Researcher: The target is a PIN domain-containing protein from Sulfolobales: MIELRIVMDSYAWIEFFLGSDKGKKVFEILSSVDEILTPDLVLAEIGRKYIREGVDEKTAIERLKFIEENSVILCINSELSVEGAMAYIELLSKAKSEGKNKPSLTDSVLLAISRKYTAKIVTGDEIFKGINEVIFI

The starting design is a 93-residue minibinder: SEEEIEREVLERFAEELREFAEESEDLDEESRELIEEILELIASGSLKDIVDFVLEYLRKHSGDPANDYVLRILFRLLIRANKYHRKKVRALR

Modelled complex:
């Protein structure tokens, strides 16, 4: 029986690999839940960030393999794409009302996954503050 | 007690780590030294101390490809150990 499910954003995984104070919190979360979801889009974002920052290709691949070995990779399909677009409209409205920056595509997909699979979002992104489906790091 | 559970978890982690070291014929000396230091820390430390040590090691050696294999194994074992510890403590209550 799955009692607690989470979905990880790029920031959460990156902090984990940095070994920061927030990364330590991520480790504790990872060890306390029943299922860990990672959108395939998040893998792409992490890969891009590492390459842009000068992380060598072998290291980037090994860290992405770790994510694949320790979570369920979700493919973004047609239904989730539309659900993400609807979540984007909601997040954009929230961001405007709070005077915050626009959400990213990934933010909207994370919210859609959270609702579709009853998973809490592990994130440090300000757009998610105040949303009940969130474990803010 | 929670202390007894923690010692049991640490003993399981140490056993698994020793088995990994025995089965890995090609570990370089730096990796062997890391494993030995963790085993020594288990004797006198808490599970939190192990987590803190490994996280600090990762921070200091971030981007070093030689360590990524060993660190992935260590984190996999640590995640499993921590989950076991939390499950046992929860069952106690």
């Amino acid at each position: 029986m799955i009692e607690l499910r989470i979905v990880m954003d790029s920031y959460a995984w990156i902090e984990f690999f940095l070994g920061s104070d927030k990364g330590k919190k991520v480790f504790e979360i990872l060890s306390s839940v029943d299922e860990i979801l990672t959108p395939d889009l998040v893998l792409a974002e992490i890969g891009r960030k590492y390459i842009r920052e000068g992380v060598d290709e072998k290291t980037a691949i090994e860290r992405l393999k770790f994510i694949e070995e320790n979570s369920v990779i979700l493919c973004i399909n047609s239904e989730l794409s539309v659900e993400g677009a609807m979540a984007y409209i909601e997040l954009l409205s929230k961001a405007k009302s709070e005077g915050k920056n626009k959400p990213s595509l990934t933010d909207s997909v994370l919210l859609a996954i959270s609702r579709k699979y009853t998973a809490k979002i592990v994130t440090g992104d300000e757009i998610f503050k105040g949303i009940n489906e969130v474990i803010f790091i | 007690s929670e202390e007894e559970i923690e010692r049991e978890v640490l003993e399981r982690f140490a056993e698994e780590l020793r088995e990994f070291a025995e089965e890995s014929e090609d570990l370089d000396e730096e990796s062997r030294e890391l494993i030995e230091e963790i085993l020594e820390l288990i004797a006198s430390g808490s599970l939190k101390d192990i987590v803190d040590f490994v996280l600090e090691y990762l921070r200091k050696h971030s981007g070093d490809p030689a360590n990524d294999y060993v660190l992935r194994i260590l984190f996999r074992l640590l995640i499993r150990a921590n989950k076991y510890h939390r499950k046992k403590v929860r069952a106690l209550r």

How does it sit?

Modeller: Every structure and binding effect here is computed rather than measured. The binder's helix 4 lays F75, L78 and I79 on a hydrophobic patch formed by the target's F16, F27 and F66. On one side, binder R72 and R76 meet target glutamates; on the other, binder N82, K83 and R86 meet serines. From helix 3, V51, L55 and L58 touch the target's F27, K24 and F17, respectively.

Researcher: The first round is R72D+N82A. R72 forms salt bridges with target E62 and E69 and rests on F66, while N82 touches target S31. Is predicted binding better or worse than at the start?

Modeller: Worse, with no reliable pose. Aspartate probably repels the glutamates that arginine attracted, though N82A may also contribute.

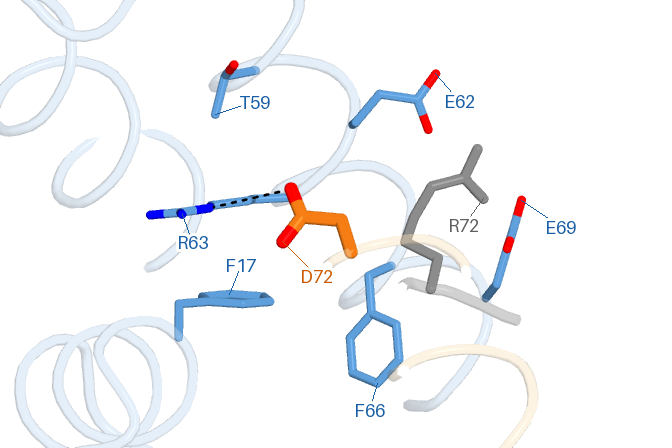
R72D near target E62, F66 and E69, with the old side chain gray, the new one orange and target residues blue. In every panel, a dashed line is a polar contact in that particular model; the text follows the consensus of the predictions, so the two can differ.

Researcher: R72A+R86K changes that same arginine and R86, which touches target S32. Does it reduce the modelled hold?

Modeller: Yes, the hold is reduced, and the binder's placement is uncertain. Alanine cannot form salt bridges, a plausible cause, but this round doesn't separate the mutations.

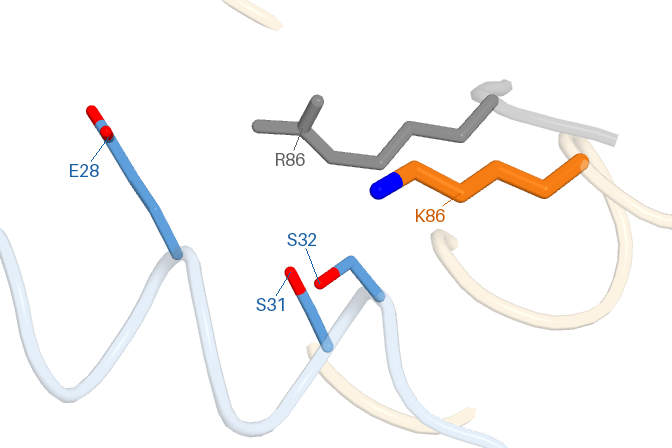
R86K beside target E28, S31 and S32.

Researcher: D68R+R72L also alters helix 4's D68, which grazes target T59, E62 and R63. Is it predicted to bind worse than the start?

Modeller: No, they're comparable, so the start stays. L72 lies against target E62 and F66. R68 forms a salt bridge with target E62 and a hydrogen bond with T59, although it nears the positive K58. The new arginine may compensate for the old one.

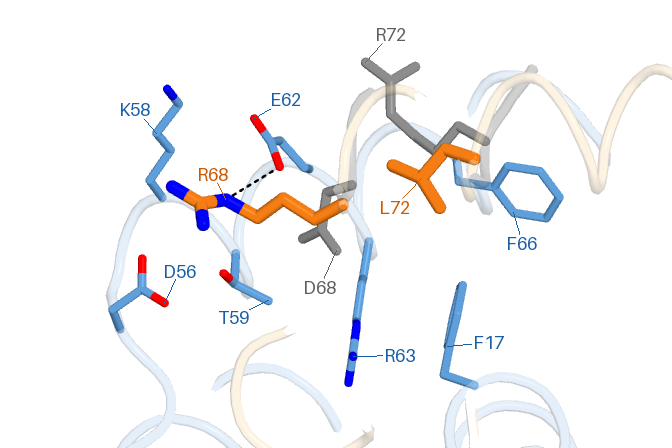
D68R+R72L with target K58, T59, E62 and F66.

Researcher: R90V replaces an arginine late in helix 4 that only brushes target E3. Would you tag the prediction better, worse or tie?

Modeller: Tie, and it isn't kept. V90 makes no lasting target contact, and binder R59 now sits near the like-charged target K24. Position 90 seems too peripheral to matter much.

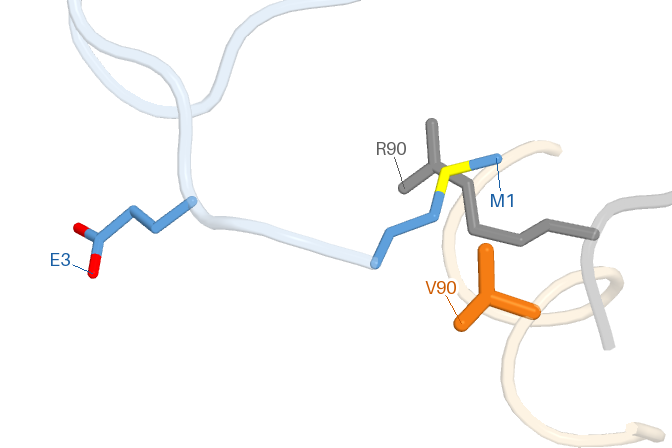
R90V with target M1 and E3.

Researcher: K83 rests against target S31. Tell me whether K83W leaves predicted binding better or worse.

Modeller: Worse. There is no dependable pose to explain it, but a bulky indole may fit this polar edge less easily than a flexible lysine.

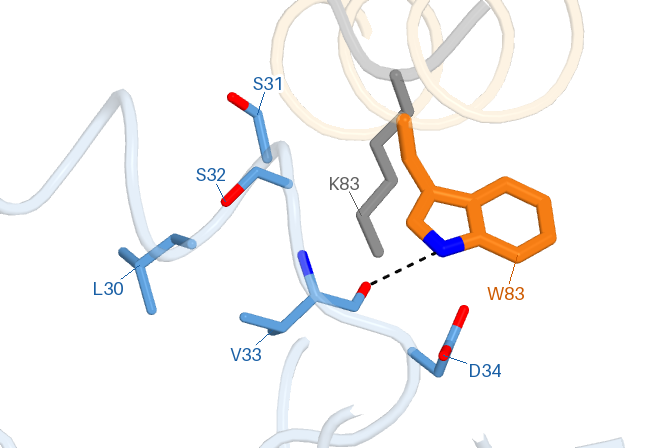
K83W near target S31, S32 and V33.

Researcher: In S62Q+R86K, S62 sits in the loop before helix 4, just reaching target R63, and R86 touches target S32. Does the pair weaken the expected hold?

Modeller: No, the predicted hold becomes far firmer, making this the best design so far. Q62 hydrogen-bonds to target R63 and the F17 backbone, and leans on L18. K86 gains a salt bridge to target E28 and a hydrogen bond to S32, while binder D68 settles against target T59 and E62. Glutamine's longer reach probably anchors the loop. Neither mutation is tested alone, and R86K also appeared in a losing pair.

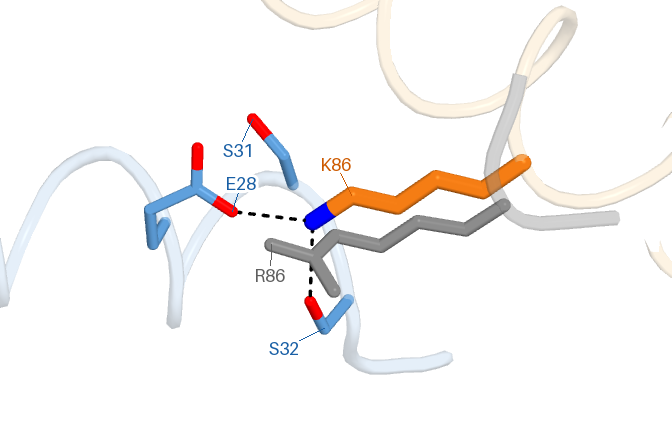
R86K with target E28, S31 and S32.

Researcher: V51, in helix 3, touches target F27. Is V51I modelled to bind worse than that new design?

Modeller: No, it's better, and it carries forward. I51 still meets target F27, binder N82 now reaches that ring too, and K86 touches target S31. The extra carbon may fill the space beside the ring more snugly.

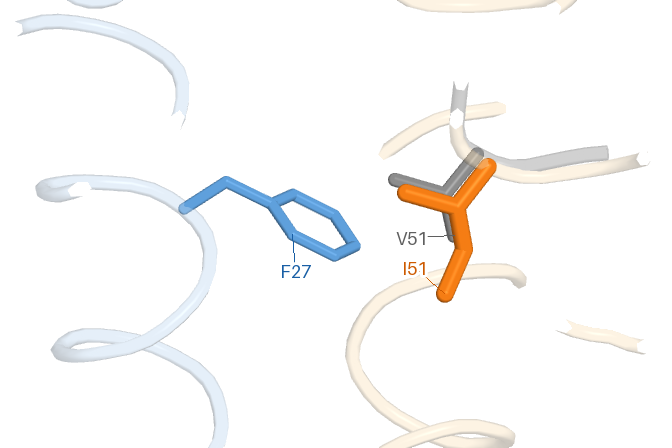
V51I beside target F27.

Researcher: L17V+R76S changes L17 in helix 1, which has no stable target contact, and R76, which forms a salt bridge with target E69. Is the prediction better, worse or a tie?

Modeller: Better, and both are kept. V17 stays off the interface, while S76 hydrogen-bonds to target N70. A small polar residue may suit this spot, with binder R72 already serving target E69, but an indirect effect of L17V remains possible.

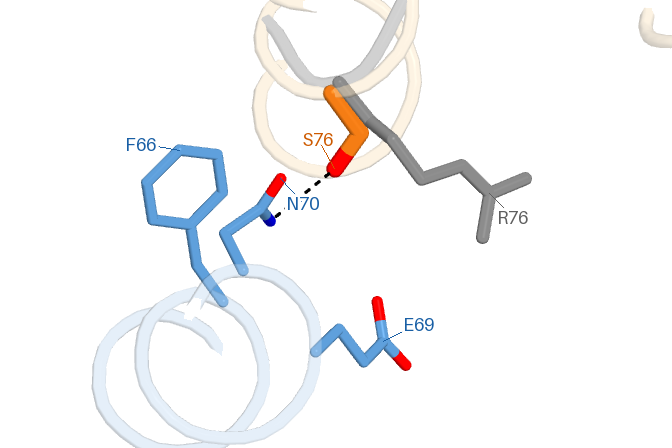
R76S with target F66, E69 and N70.

Researcher: R72 now lies along target E62, K65, F66 and E69, retaining its salt bridges. K83 touches target S31 and hydrogen-bonds to the V33 backbone. Does R72E+K83I make computed binding better or worse?

Modeller: Far worse, and no trustworthy pose emerges. Glutamate would face the target's acids, and isoleucine's side chain cannot donate a hydrogen bond, so either could be responsible.

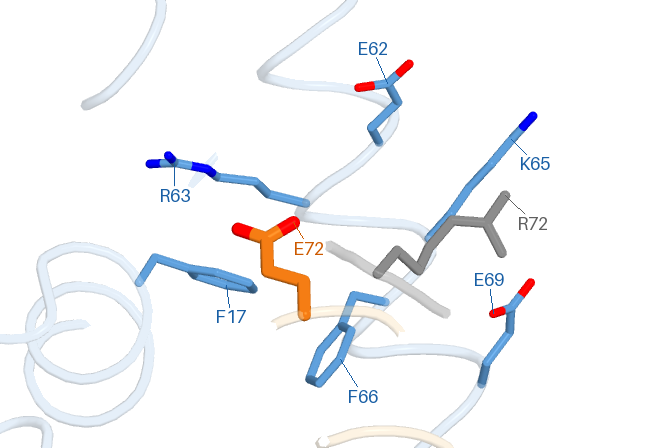
R72E among target E62, K65, F66 and E69.

Researcher: F75 sits among the target's F16, F27 and F66. Does F75Y loosen the predicted grip?

Modeller: Yes, greatly. Y75 keeps only target F66, and binder R72 no longer packs against target E69. The likely trouble is the added hydroxyl, which needs room and a polar partner that these rings hardly offer.

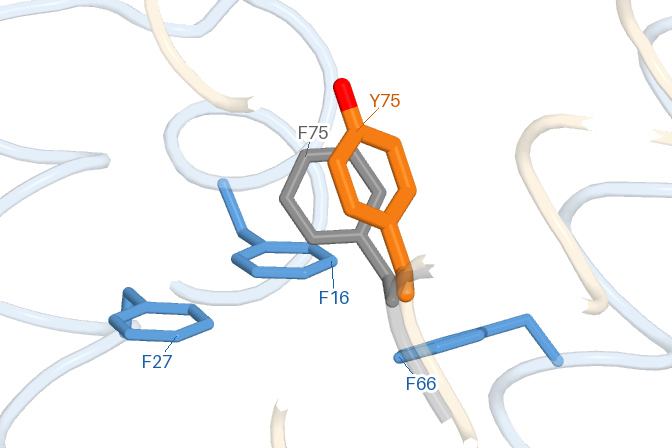
F75Y with target F16, F27 and F66.

Researcher: F75L puts leucine in the same aromatic cluster. Is its expected binding worse than that of the best design so far?

Modeller: No, they're about equal, and phenylalanine stays. L75 touches target F16 and F66 but not F27, while binder I79 picks up target F16. Hydrophobic character appears to matter more here than a ring does.

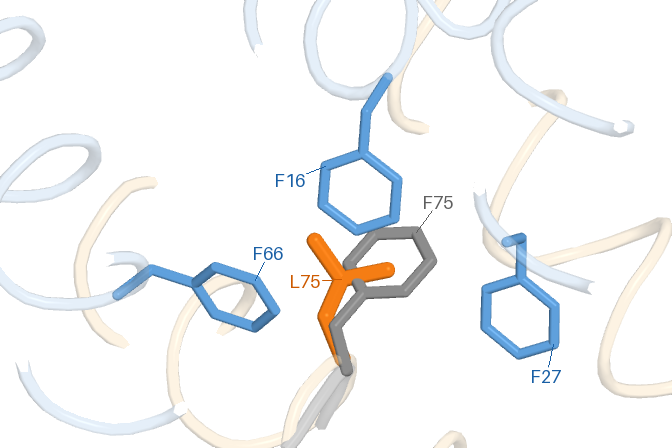
F75L with target F16, F27 and F66.

Researcher: I79 contacts target F27, L30 and F66, and N82 hydrogen-bonds to target S31. How would you label the prediction for I79L+N82K: better, worse or tie?

Modeller: Worse, by a wide margin. L79 meets target S31 and N70 instead, and K82 bonds to the S31 backbone. Farther off, binder L58, Q62 and D68 lose interactions with target F17, R63 and T59, respectively. Leaving the hydrophobic patch may unsettle the whole interface, though this round can't assign that to either mutation.

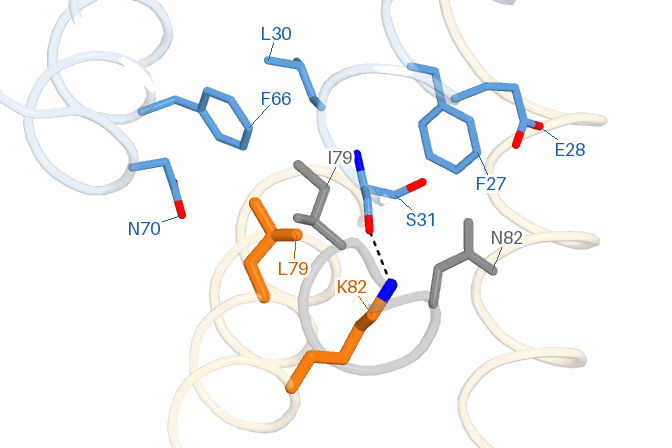
I79L+N82K near target F27, L30, S31, F66 and N70.

Researcher: L55, in helix 3, now lies against target K24 and F27, and F75 remains in the aromatic cluster. Tell me whether L55A+F75K improves or worsens modelled binding.

Modeller: It worsens it greatly. Both positions lose target F27. Binder L58 also leaves target F17, and Q62 loses its hydrogen bonds to target F17 and R63. K75 still touches target F16 and F66, where burying a charge is probably costly, and alanine's smaller surface may add to the loss.

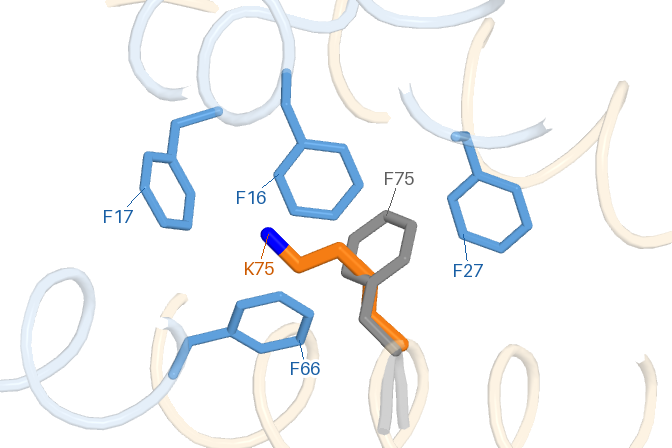
F75K among target F16, F17, F27 and F66.

Researcher: I42A+I79L pairs I42 in helix 2, with no persistent target contact, and I79, on target F27, L30 and F66. Does it reduce the computed hold?

Modeller: No, the predicted hold is about the same, and neither is kept. A42 stays off the target. L79 retains target F27 and L30, trading F66 for S31 and N70. Binder L55 gains target F16, while K83 loses its bond to target V33. Leucine can apparently be tolerated, which suggests the earlier loss involved N82K, alone or in combination.

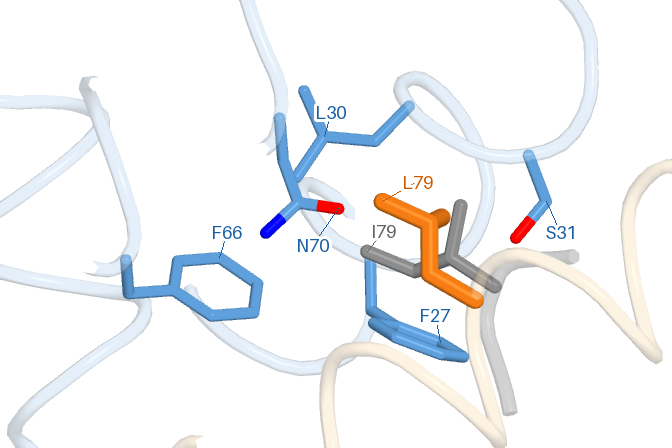
I79L with target F27, L30, S31, F66 and N70.

Researcher: R72Q+I79V changes the arginine bridging target E62 and E69, plus that same isoleucine on the hydrophobic patch. Is it predicted to bind worse?

Modeller: Yes, far worse, and the binder shifts. Q72 moves to target F17 and R63, and V79 lies on target F16, F27 and F66. Binder R80 now pairs with target E69, but binder L58, R59 and Q62 lose interactions around target F17 and G19. The arginine may help keep the helix aligned, although the smaller valine could also encourage slipping.

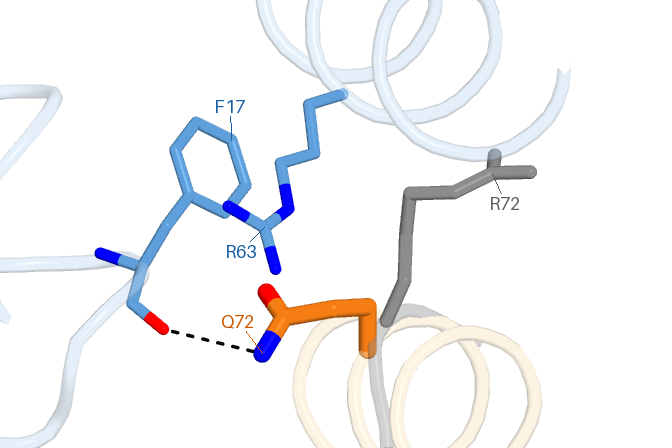
R72Q near target F17 and R63, with the old binder laid onto the new pose.

Researcher: R59E+R72Q changes that bridging arginine along with helix 3's R59, which touches target G19. Better, worse or tie in the prediction?

Modeller: Much worse. E59 only skims target G19 and K24. Q72 touches target E62 and F66 without salt bridges, and binder Q62 and D68 lose their hydrogen bonds to target R63 and T59. Losing positive charge by the glutamates is a likely cause, but R59E may share the blame.

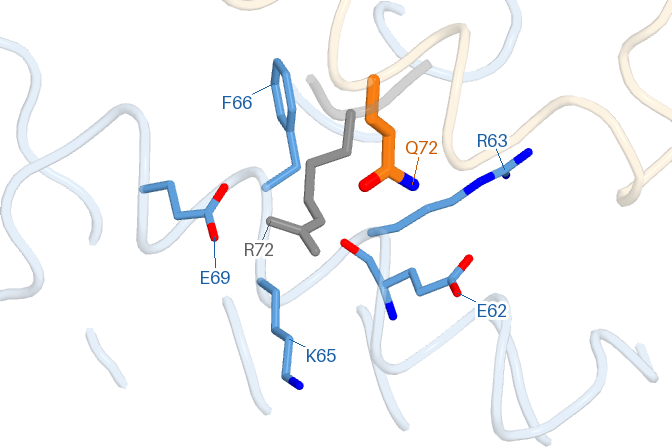
R72Q with target E62, K65, F66 and E69.

Researcher: Which design comes out best overall?

Modeller: The one carrying L17V+V51I+S62Q+R76S+R86K. It is predicted to bind far better than the start, with a confidently modelled interface: SEEEIEREVLERFAEEVREFAEESEDLDEESRELIEEILELIASGSLKDIIDFVLEYLRKHQGDPANDYVLRILFSLLIRANKYHKKKVRALR

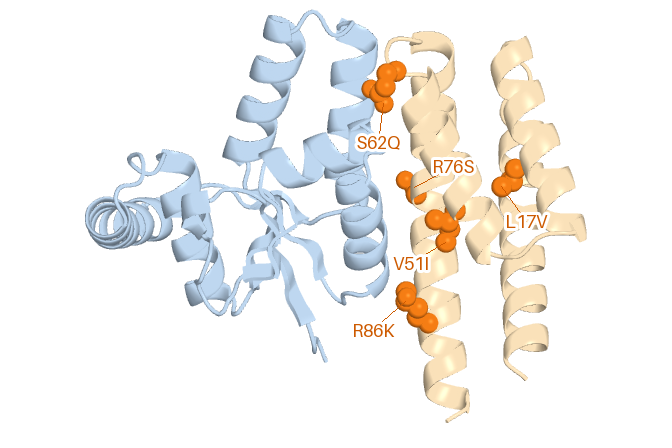
The whole final complex, with the target pale blue, the binder pale orange and side chains that differ from the start as orange spheres.

Researcher: What does this target want from a binder?

Modeller: The predictions favor a hydrophobic centre over target F16, F27, L30 and F66: phenylalanine or leucine at binder position 75, isoleucine or possibly leucine at 79, and isoleucine over valine at 51, supported by leucines at 55, 58 and 78. They also favor positive charge by target E62 and E69, supplied by R72, though arginine at 68 with leucine at 72 tied on the starting design.

Around the rim, the favored binder has polar side chains: Q62 reaching the target's backbone and R63, D68 at target T59, S76 at target N70, N82 and K83 by target S31, and K86 at target E28. The gains at 62, 76 and 86 came in paired mutations, so their individual worth is uncertain.

The predictions argue against tyrosine at 75 and tryptophan at 83. From paired mutations, they also caution against lysine at 75 or 82, an acid at 72, and removing that position's positive charge without a nearby replacement.